Side-chain swaps in a minibinder against an HNH nuclease domain-containing protein

The target is an HNH nuclease domain-containing protein from Mycoplasmopsis felis.

Target sequence: MKINLDNALKLWRLRYGNESEIQDYTGKWIKRDHYEGSGISSDYVWNIDHLIPKSRGGGDNQDNLVICHVETNEEKADRTSWIGYDADGDWINLQINRKRIINQDTREVLYDPKWYKQKYRIQIRQTQQN

Starting binder sequence: QPELFPLLQRQRENRRVAEAAVKTNPEIAAAYERAKELKASAPGGDLRLYGRLARRLVRAELRKQGLPASVVSALPV

Backbone model:
Amino acid sequence: MKINLDNALKLWRLRYGNESEIQDYTGKWIKRDHYEGSGISSDYVWNIDHLIPKSRGGGDNQDNLVICHVETNEEKADRTSWIGYDADGDWINLQINRKRIINQDTREVLYDPKWYKQKYRIQIRQTQQN
Amino acid sequence: QPELFPLLQRQRENRRVAEAAVKTNPEIAAAYERAKELKASAPGGDLRLYGRLARRLVRAELRKQGLPASVVSALPV
């Protein structure tokens, strides 16, 4: 299921403010205006992943949503331990640990939902057309 | 100053340093232009492969010029 553009952009603003470009947790660059399905074909297309996959009981709650490059999402799929790739194509040994994403080799925390403390809850609506 | 998560603030600062290097160092500027040409030439718009090659080309030059890894990784290509 895909989150509609309006809610995706609200989530982006909540996490990144007015930033037009950021790096996801693997270091790949994404551009705010290049949400998947926007009609733009680029190296900066992003979508929204579930930290805990839906197939493993993950919900659509805001705390479980991760903004990332479409390739980062594909590399993770529904896995909780996987090989991802940075912007240079070098692989990263990744794991979900205690609702965080870590580098299994270095044990560095690469993504923690608590970093994005939420002053409010947004209403998340998923698009029916995707 | 916007209230940003400190990691994002550091990314912005490193990116500004990398972008300044592109503007002021002729070797980096040349690599950057070559990288853009490589992406533009991608057959069928295969940006996954050609984007990766372009990034490696620019980042190799940034490393050669002695920029730290945090700055090298911060340049969008």

All structures and binding outcomes described here are computed predictions, not measurements.

(1) The bottom line on the binder swap Gln11His is poorer predicted binding than the starting design. In the binder's first helix, Gln11 rests against target Gln23 and hydrogen bonds to its backbone. The mutant cannot be placed reliably on the target, so its contacts are unknown, though a rigid ring may fit here less well than a flexible amide. The starting design remains the current lead.

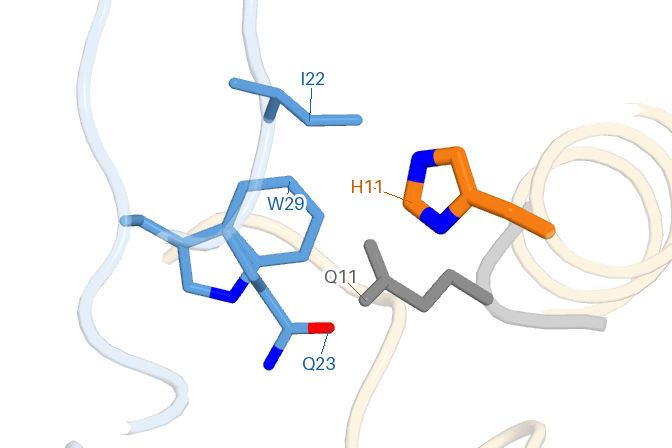
Gln11His near target Ile22, Gln23 and Trp29, with the old side chain in gray, the new one in orange and target residues in blue. These views use one predicted model apiece and draw its polar contacts as dashes; some don't hold up in repeat predictions, and the text doesn't count them.

(2) Assessed with Leu4Glu, the binder is predicted to perform much like the current lead. Leu4, in the N-terminal loop, only grazes target Tyr16 and Glu19, and the glutamate is just as marginal beside target Trp115 and Lys117. Trading one glancing contact for another probably changes little, and the swap is not kept.

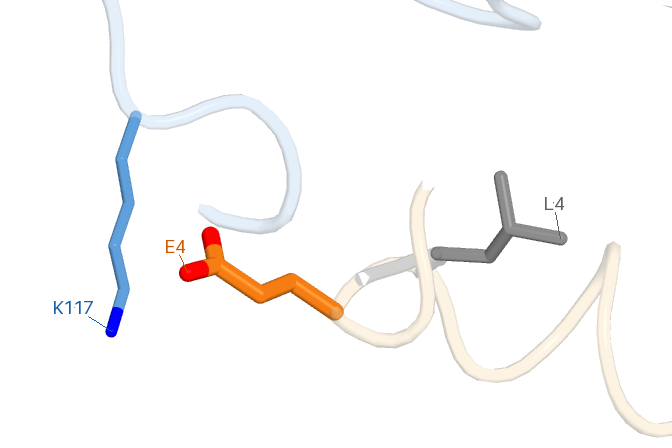
Leu4Glu near target Lys117, with the old binder laid onto the new pose.

(3) If the binder is given Pro76Leu, it is expected to bind the target far better. Pro76, in the C-terminal loop, lies against target Trp29, whereas leucine also reaches target Glu21 and Tyr44. The backbone of binder Leu75 gains a hydrogen bond to target Trp29. Leucine plausibly covers these aromatic side chains more fully, and removing the proline ring may let the neighboring backbone settle. This mutant becomes the current lead.

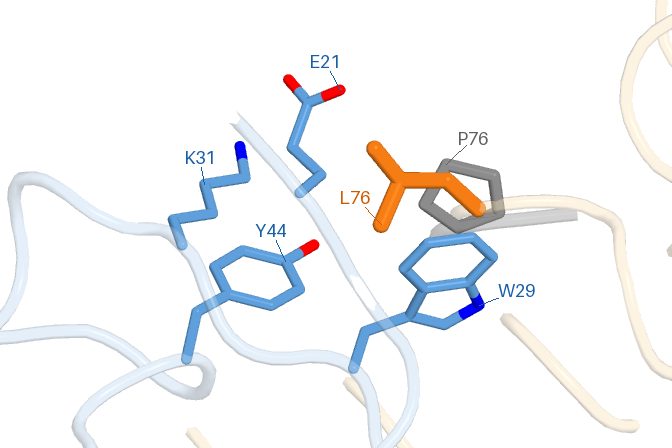
Pro76Leu with target Glu21, Trp29, Lys31 and Tyr44.

(4) For Leu7Ala, Gln11Phe and Leu76Arg together, the bottom line is much poorer predicted binding. In the current lead, binder Leu7 meets target Trp115, binder Gln11 meets target Gln23, and binder Leu76 covers target Glu21, Trp29 and Tyr44. No dependable bound arrangement emerges for the mutant. Disturbing these separate patches at once may be too costly, but no single swap can be blamed, and none is kept.

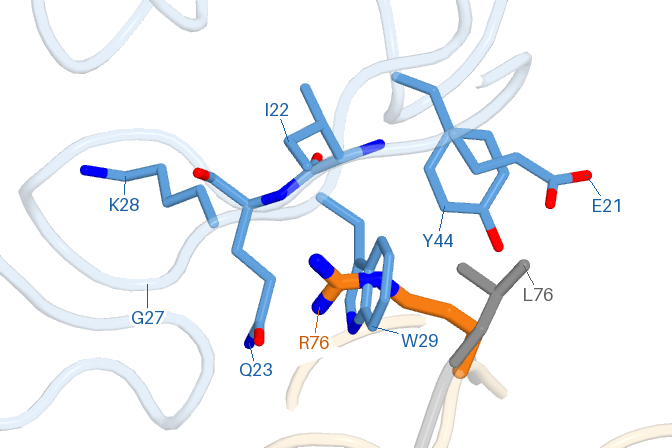
Leu76Arg near target residues including Glu21, Trp29 and Tyr44, with the mutant laid onto the earlier design's pose.

(5) With Phe5Pro, the modelled binder outperforms the current lead. Phe5 has no consistent target contact in that design, while proline sits against target Trp115 and Tyr116. Binder Gln1 also gains contact with target Gly17 and hydrogen bonds to target Asn18. Proline restricts backbone rotation, which may hold the N-terminal loop in a shape that suits this surface. The swap is carried forward with Pro76Leu.

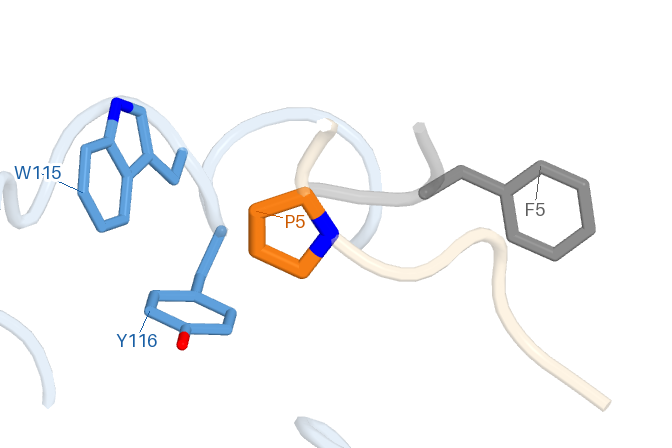
Phe5Pro beside target Trp115 and Tyr116.

(6) Given Leu47Ile, Arg56Lys and Arg59Phe, all in its third helix, the binder is predicted to bind better. Ile47 keeps leucine's contacts with target Ser41 and Ser42 and adds target Asp43. Lys56 retains the hydrogen bond to the backbone of target Asp88, but loses arginine's packing there and its salt bridge to target Asp90. Phe59 replaces a salt bridge to target Asp88 with packing against target Ala87 and Asp88. Elsewhere, binder Leu7 reaches target Leu110, and binder Arg52 leaves target Asp88. Added packing may outweigh the lost salt bridges, though the credit cannot be divided among the swaps. All three enter the current lead.

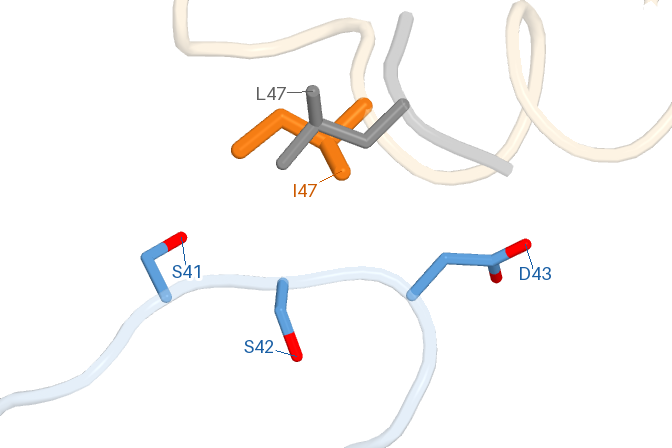
Leu47Ile beside target Ser41, Ser42 and Asp43.

(7) The net result of Phe59Thr is much poorer predicted binding. Threonine hydrogen bonds to target Asp88 but gives up the ring's packing against target Ala87 and Asp88. The binder shifts, gaining contacts with target Trp115, Gln23 and Trp29 while its N-terminus loses contacts with target Tyr16, Gly17 and Asn18. A small polar group seems a poor substitute for a broad nonpolar face here, and Phe59 stays.

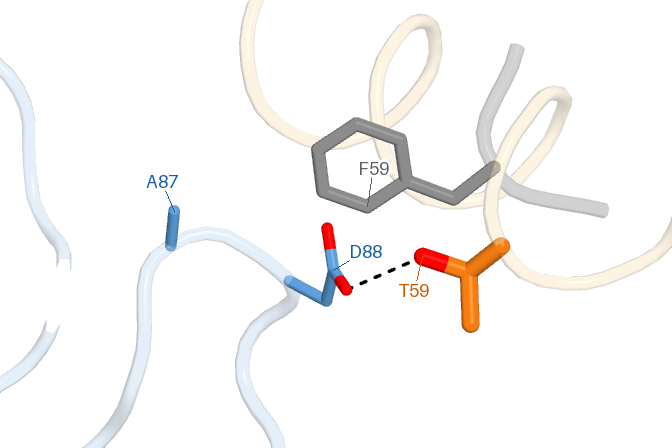
Phe59Thr beside target Ala87 and Asp88.

(8) Assessed with Leu57Ile, the binder is computed to perform about as well as the current lead. Neither side chain at this third-helix position keeps up any contact with the target, which probably explains why exchanging such similar residues matters little. Leu57 is retained.

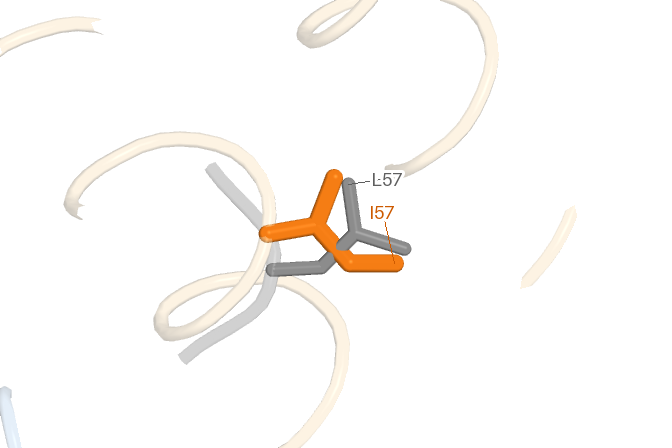
Leu57Ile, with no target residue close enough to be drawn.

(9) If the binder receives Gly51Phe, it is expected to bind far worse. Gly51, in the third helix, only brushes target Asp43, whereas phenylalanine presses against target Asp43 and Tyr44. Binder Gln11 gains a hydrogen bond to the backbone of target Gln23, but binder Gln1 and Pro2 lose contacts along target Tyr16 to Asn18. The ring may act as a wedge where the helix needs to approach closely. The swap is dropped.

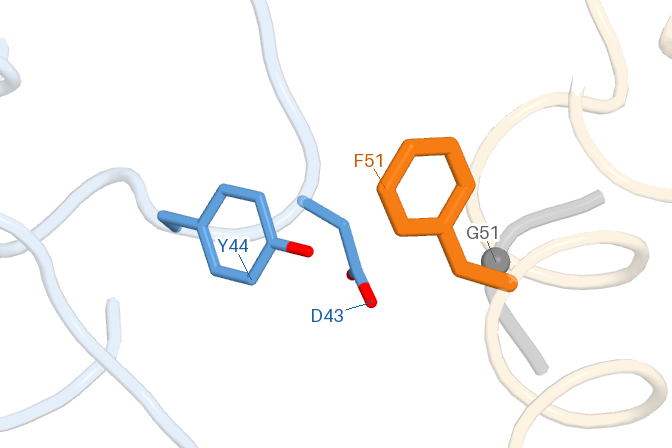
Gly51Phe beside target Asp43 and Tyr44.

(10) The bottom line on Leu4Pro, Leu7Ile and Asp46Lys is poorer predicted binding. Pro4 loses leucine's contacts with target Tyr16 and Glu19, which are well formed in the current lead. Ile7 keeps target Trp115 but no longer reaches target Leu110, and binder loop position 46 has no lasting target contact with either charge. Binder Gln1 and Pro2 also lose contacts. A loosened N-terminal segment is a plausible cause, although the swaps are not separated. None is kept.

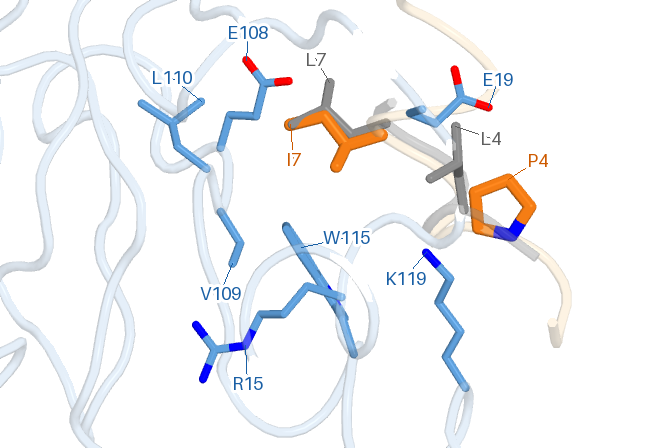
Leu7Ile and Leu4Pro near target residues including Glu19, Leu110 and Trp115.

(11) With Val77Met, the modelled binder underperforms the current lead by a wide margin. Val77, the binder's last residue, hydrogen bonds through its backbone to target Tyr44. Methionine could in principle do the same, but the mutant's placement is too uncertain for contacts to explain the loss. Val77 stays.

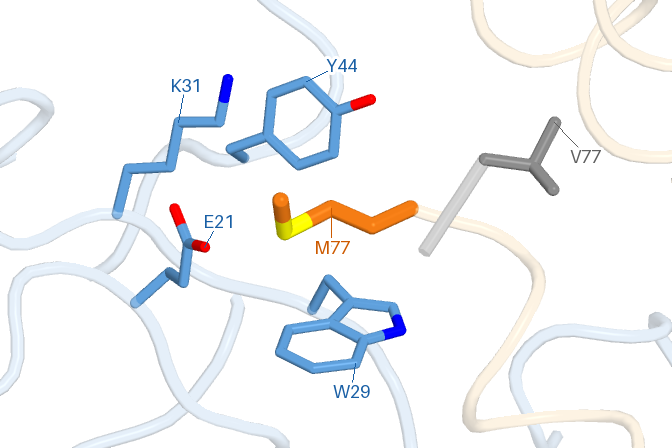
Val77Met with target Glu21, Trp29, Lys31 and Tyr44.

(12) Given Lys39Tyr, the binder is predicted to bind far worse. Lys39 reaches from the second helix to hydrogen bond with target Tyr44, which the new tyrosine only skims. Binder Pro6 gains contact with target Trp115, while the N-terminus loses contacts along target Tyr16 to Asn18. A stiff ring probably cannot place its polar tip where flexible lysine does, and the swap is not kept.

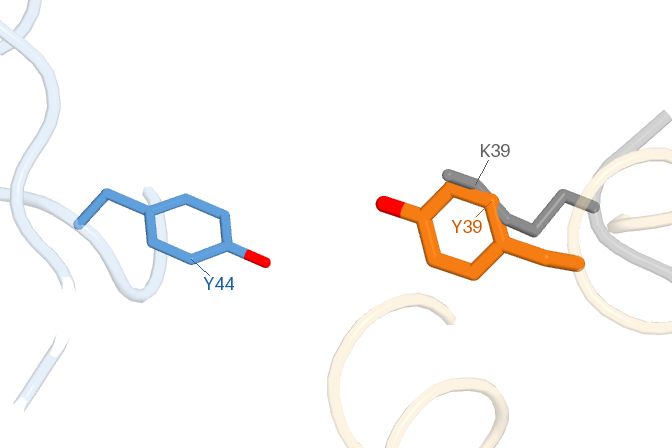
Lys39Tyr near target Tyr44, with the old binder laid onto the new pose.

(13) The net result of Leu76Trp is much poorer predicted binding. Tryptophan keeps target Trp29 and Tyr44, leaves target Glu21, and spreads onto target Lys28, Asp43 and Ala87. New backbone hydrogen bonds form, but binder Lys39 trades its hydrogen bond with target Tyr44 for a salt bridge with target Asp43. Binder Arg55 loses its hydrogen bond to target Ala87, and binder Leu7 leaves target Leu110. The large ring appears to win contacts at the expense of the surrounding fit. Leu76 stays.

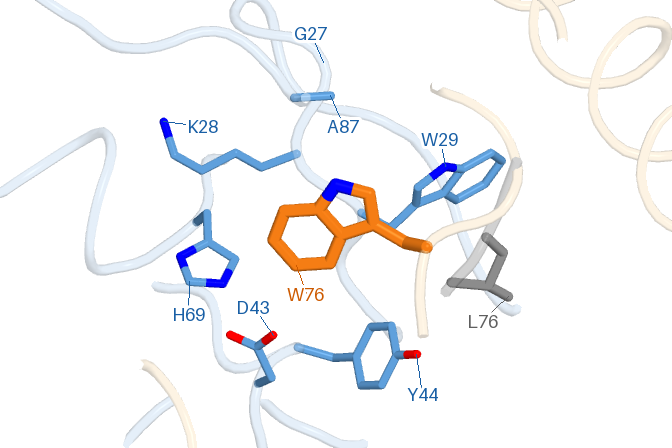
Leu76Trp among target residues including Lys28, Trp29, Asp43, Tyr44 and Ala87.

(14) Assessed with Leu76Arg alone, the binder is predicted to underperform the current lead. Like leucine, arginine lies against target Glu21, Trp29 and Tyr44, and it adds a salt bridge to that glutamate. It also brings its positive charge close to target Lys31. Repulsion and the cost of partly burying a charge may outweigh the bridge, and the swap is dropped.

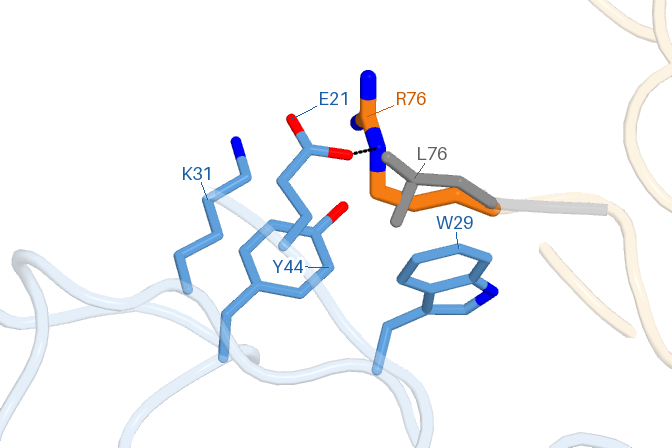
Leu76Arg with target Glu21, Trp29, Lys31 and Tyr44.

(15) If the binder is given Arg12Met, Arg15Gln and Phe59Lys, it is expected to bind far worse. In the first helix, Met12 touches target Glu19 and Gln15 touches target Trp29, but the arginines' salt bridges to target Glu19 and Glu21 are gone. Lys59 forms a salt bridge with target Asp88 while losing the ring's contact with target Ala87. Lost charge pairing and lost packing may both contribute, in unknown shares. None of the swaps is kept.

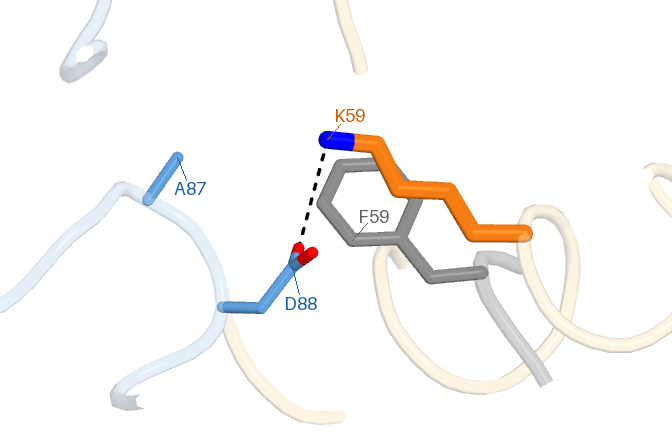
Phe59Lys beside target Ala87 and Asp88.

(16) The bottom line on Leu76Ile is poorer predicted binding. Isoleucine meets target Glu21, Trp29 and Tyr44 just as leucine does, so its own partners do not explain the result. Farther away, binder Gln11 and Lys39 gain polar contacts with target Gln23 and Asp43, respectively, while the N-terminus loses contacts along target Tyr16 to Asn18. Branching nearer the backbone may alter how the whole binder sits. Leu76 is retained.

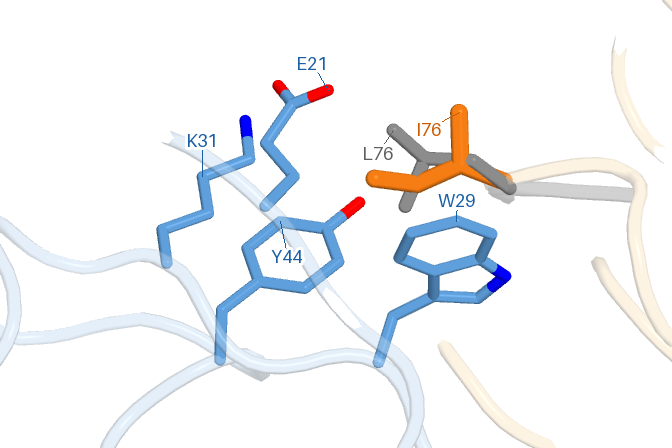
Leu76Ile with target Glu21, Trp29, Lys31 and Tyr44.

The best design overall is mutant 6, which carries Phe5Pro, Leu47Ile, Arg56Lys, Arg59Phe and Pro76Leu. It is predicted to bind far better than the starting design, and its interface is modelled with confidence.

Final binder sequence: QPELPPLLQRQRENRRVAEAAVKTNPEIAAAYERAKELKASAPGGDIRLYGRLARKLVFAELRKQGLPASVVSALLV

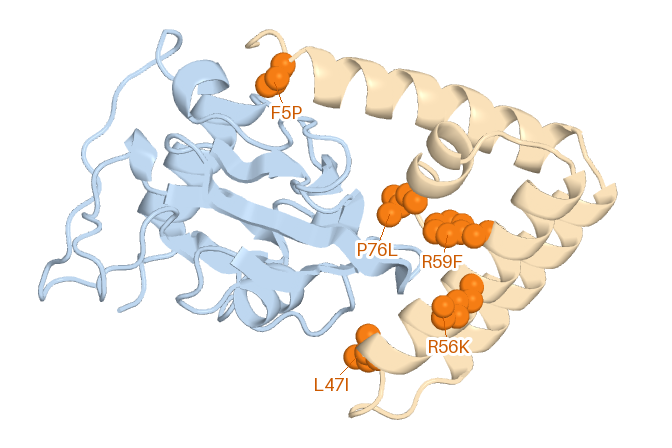
The whole final complex, with the target in pale blue, the binder in pale orange and the side chains that differ from the start as orange spheres.

Against this target, the predictions favor well-fitted nonpolar side chains surrounded by positive charges. The clearest preference is for leucine at binder position 76, against target Trp29 and Tyr44, where proline, isoleucine, arginine and tryptophan all fare worse. They also favor binder Pro5 against target Trp115 and Tyr116, and binder Phe59 over target Ala87 and Asp88. Binder Ile47 and Lys56 are supported only as part of a group.

Among polar contacts, the predictions favor keeping binder Lys39 hydrogen bonded to target Tyr44. Binder arginines 12, 15, 48, 52, 55 and 63 pair with target Glu19, Glu21, Glu71, Asp43 and Asp88, although none is tested alone. The models argue against a bulky residue at binder Gly51, a ring at binder Gln11 and methionine at binder Val77. They also caution against adding local contacts at the expense of distant ones, since several mutants with weaker predicted binding loosen the binder's N-terminus from target Tyr16 to Asn18.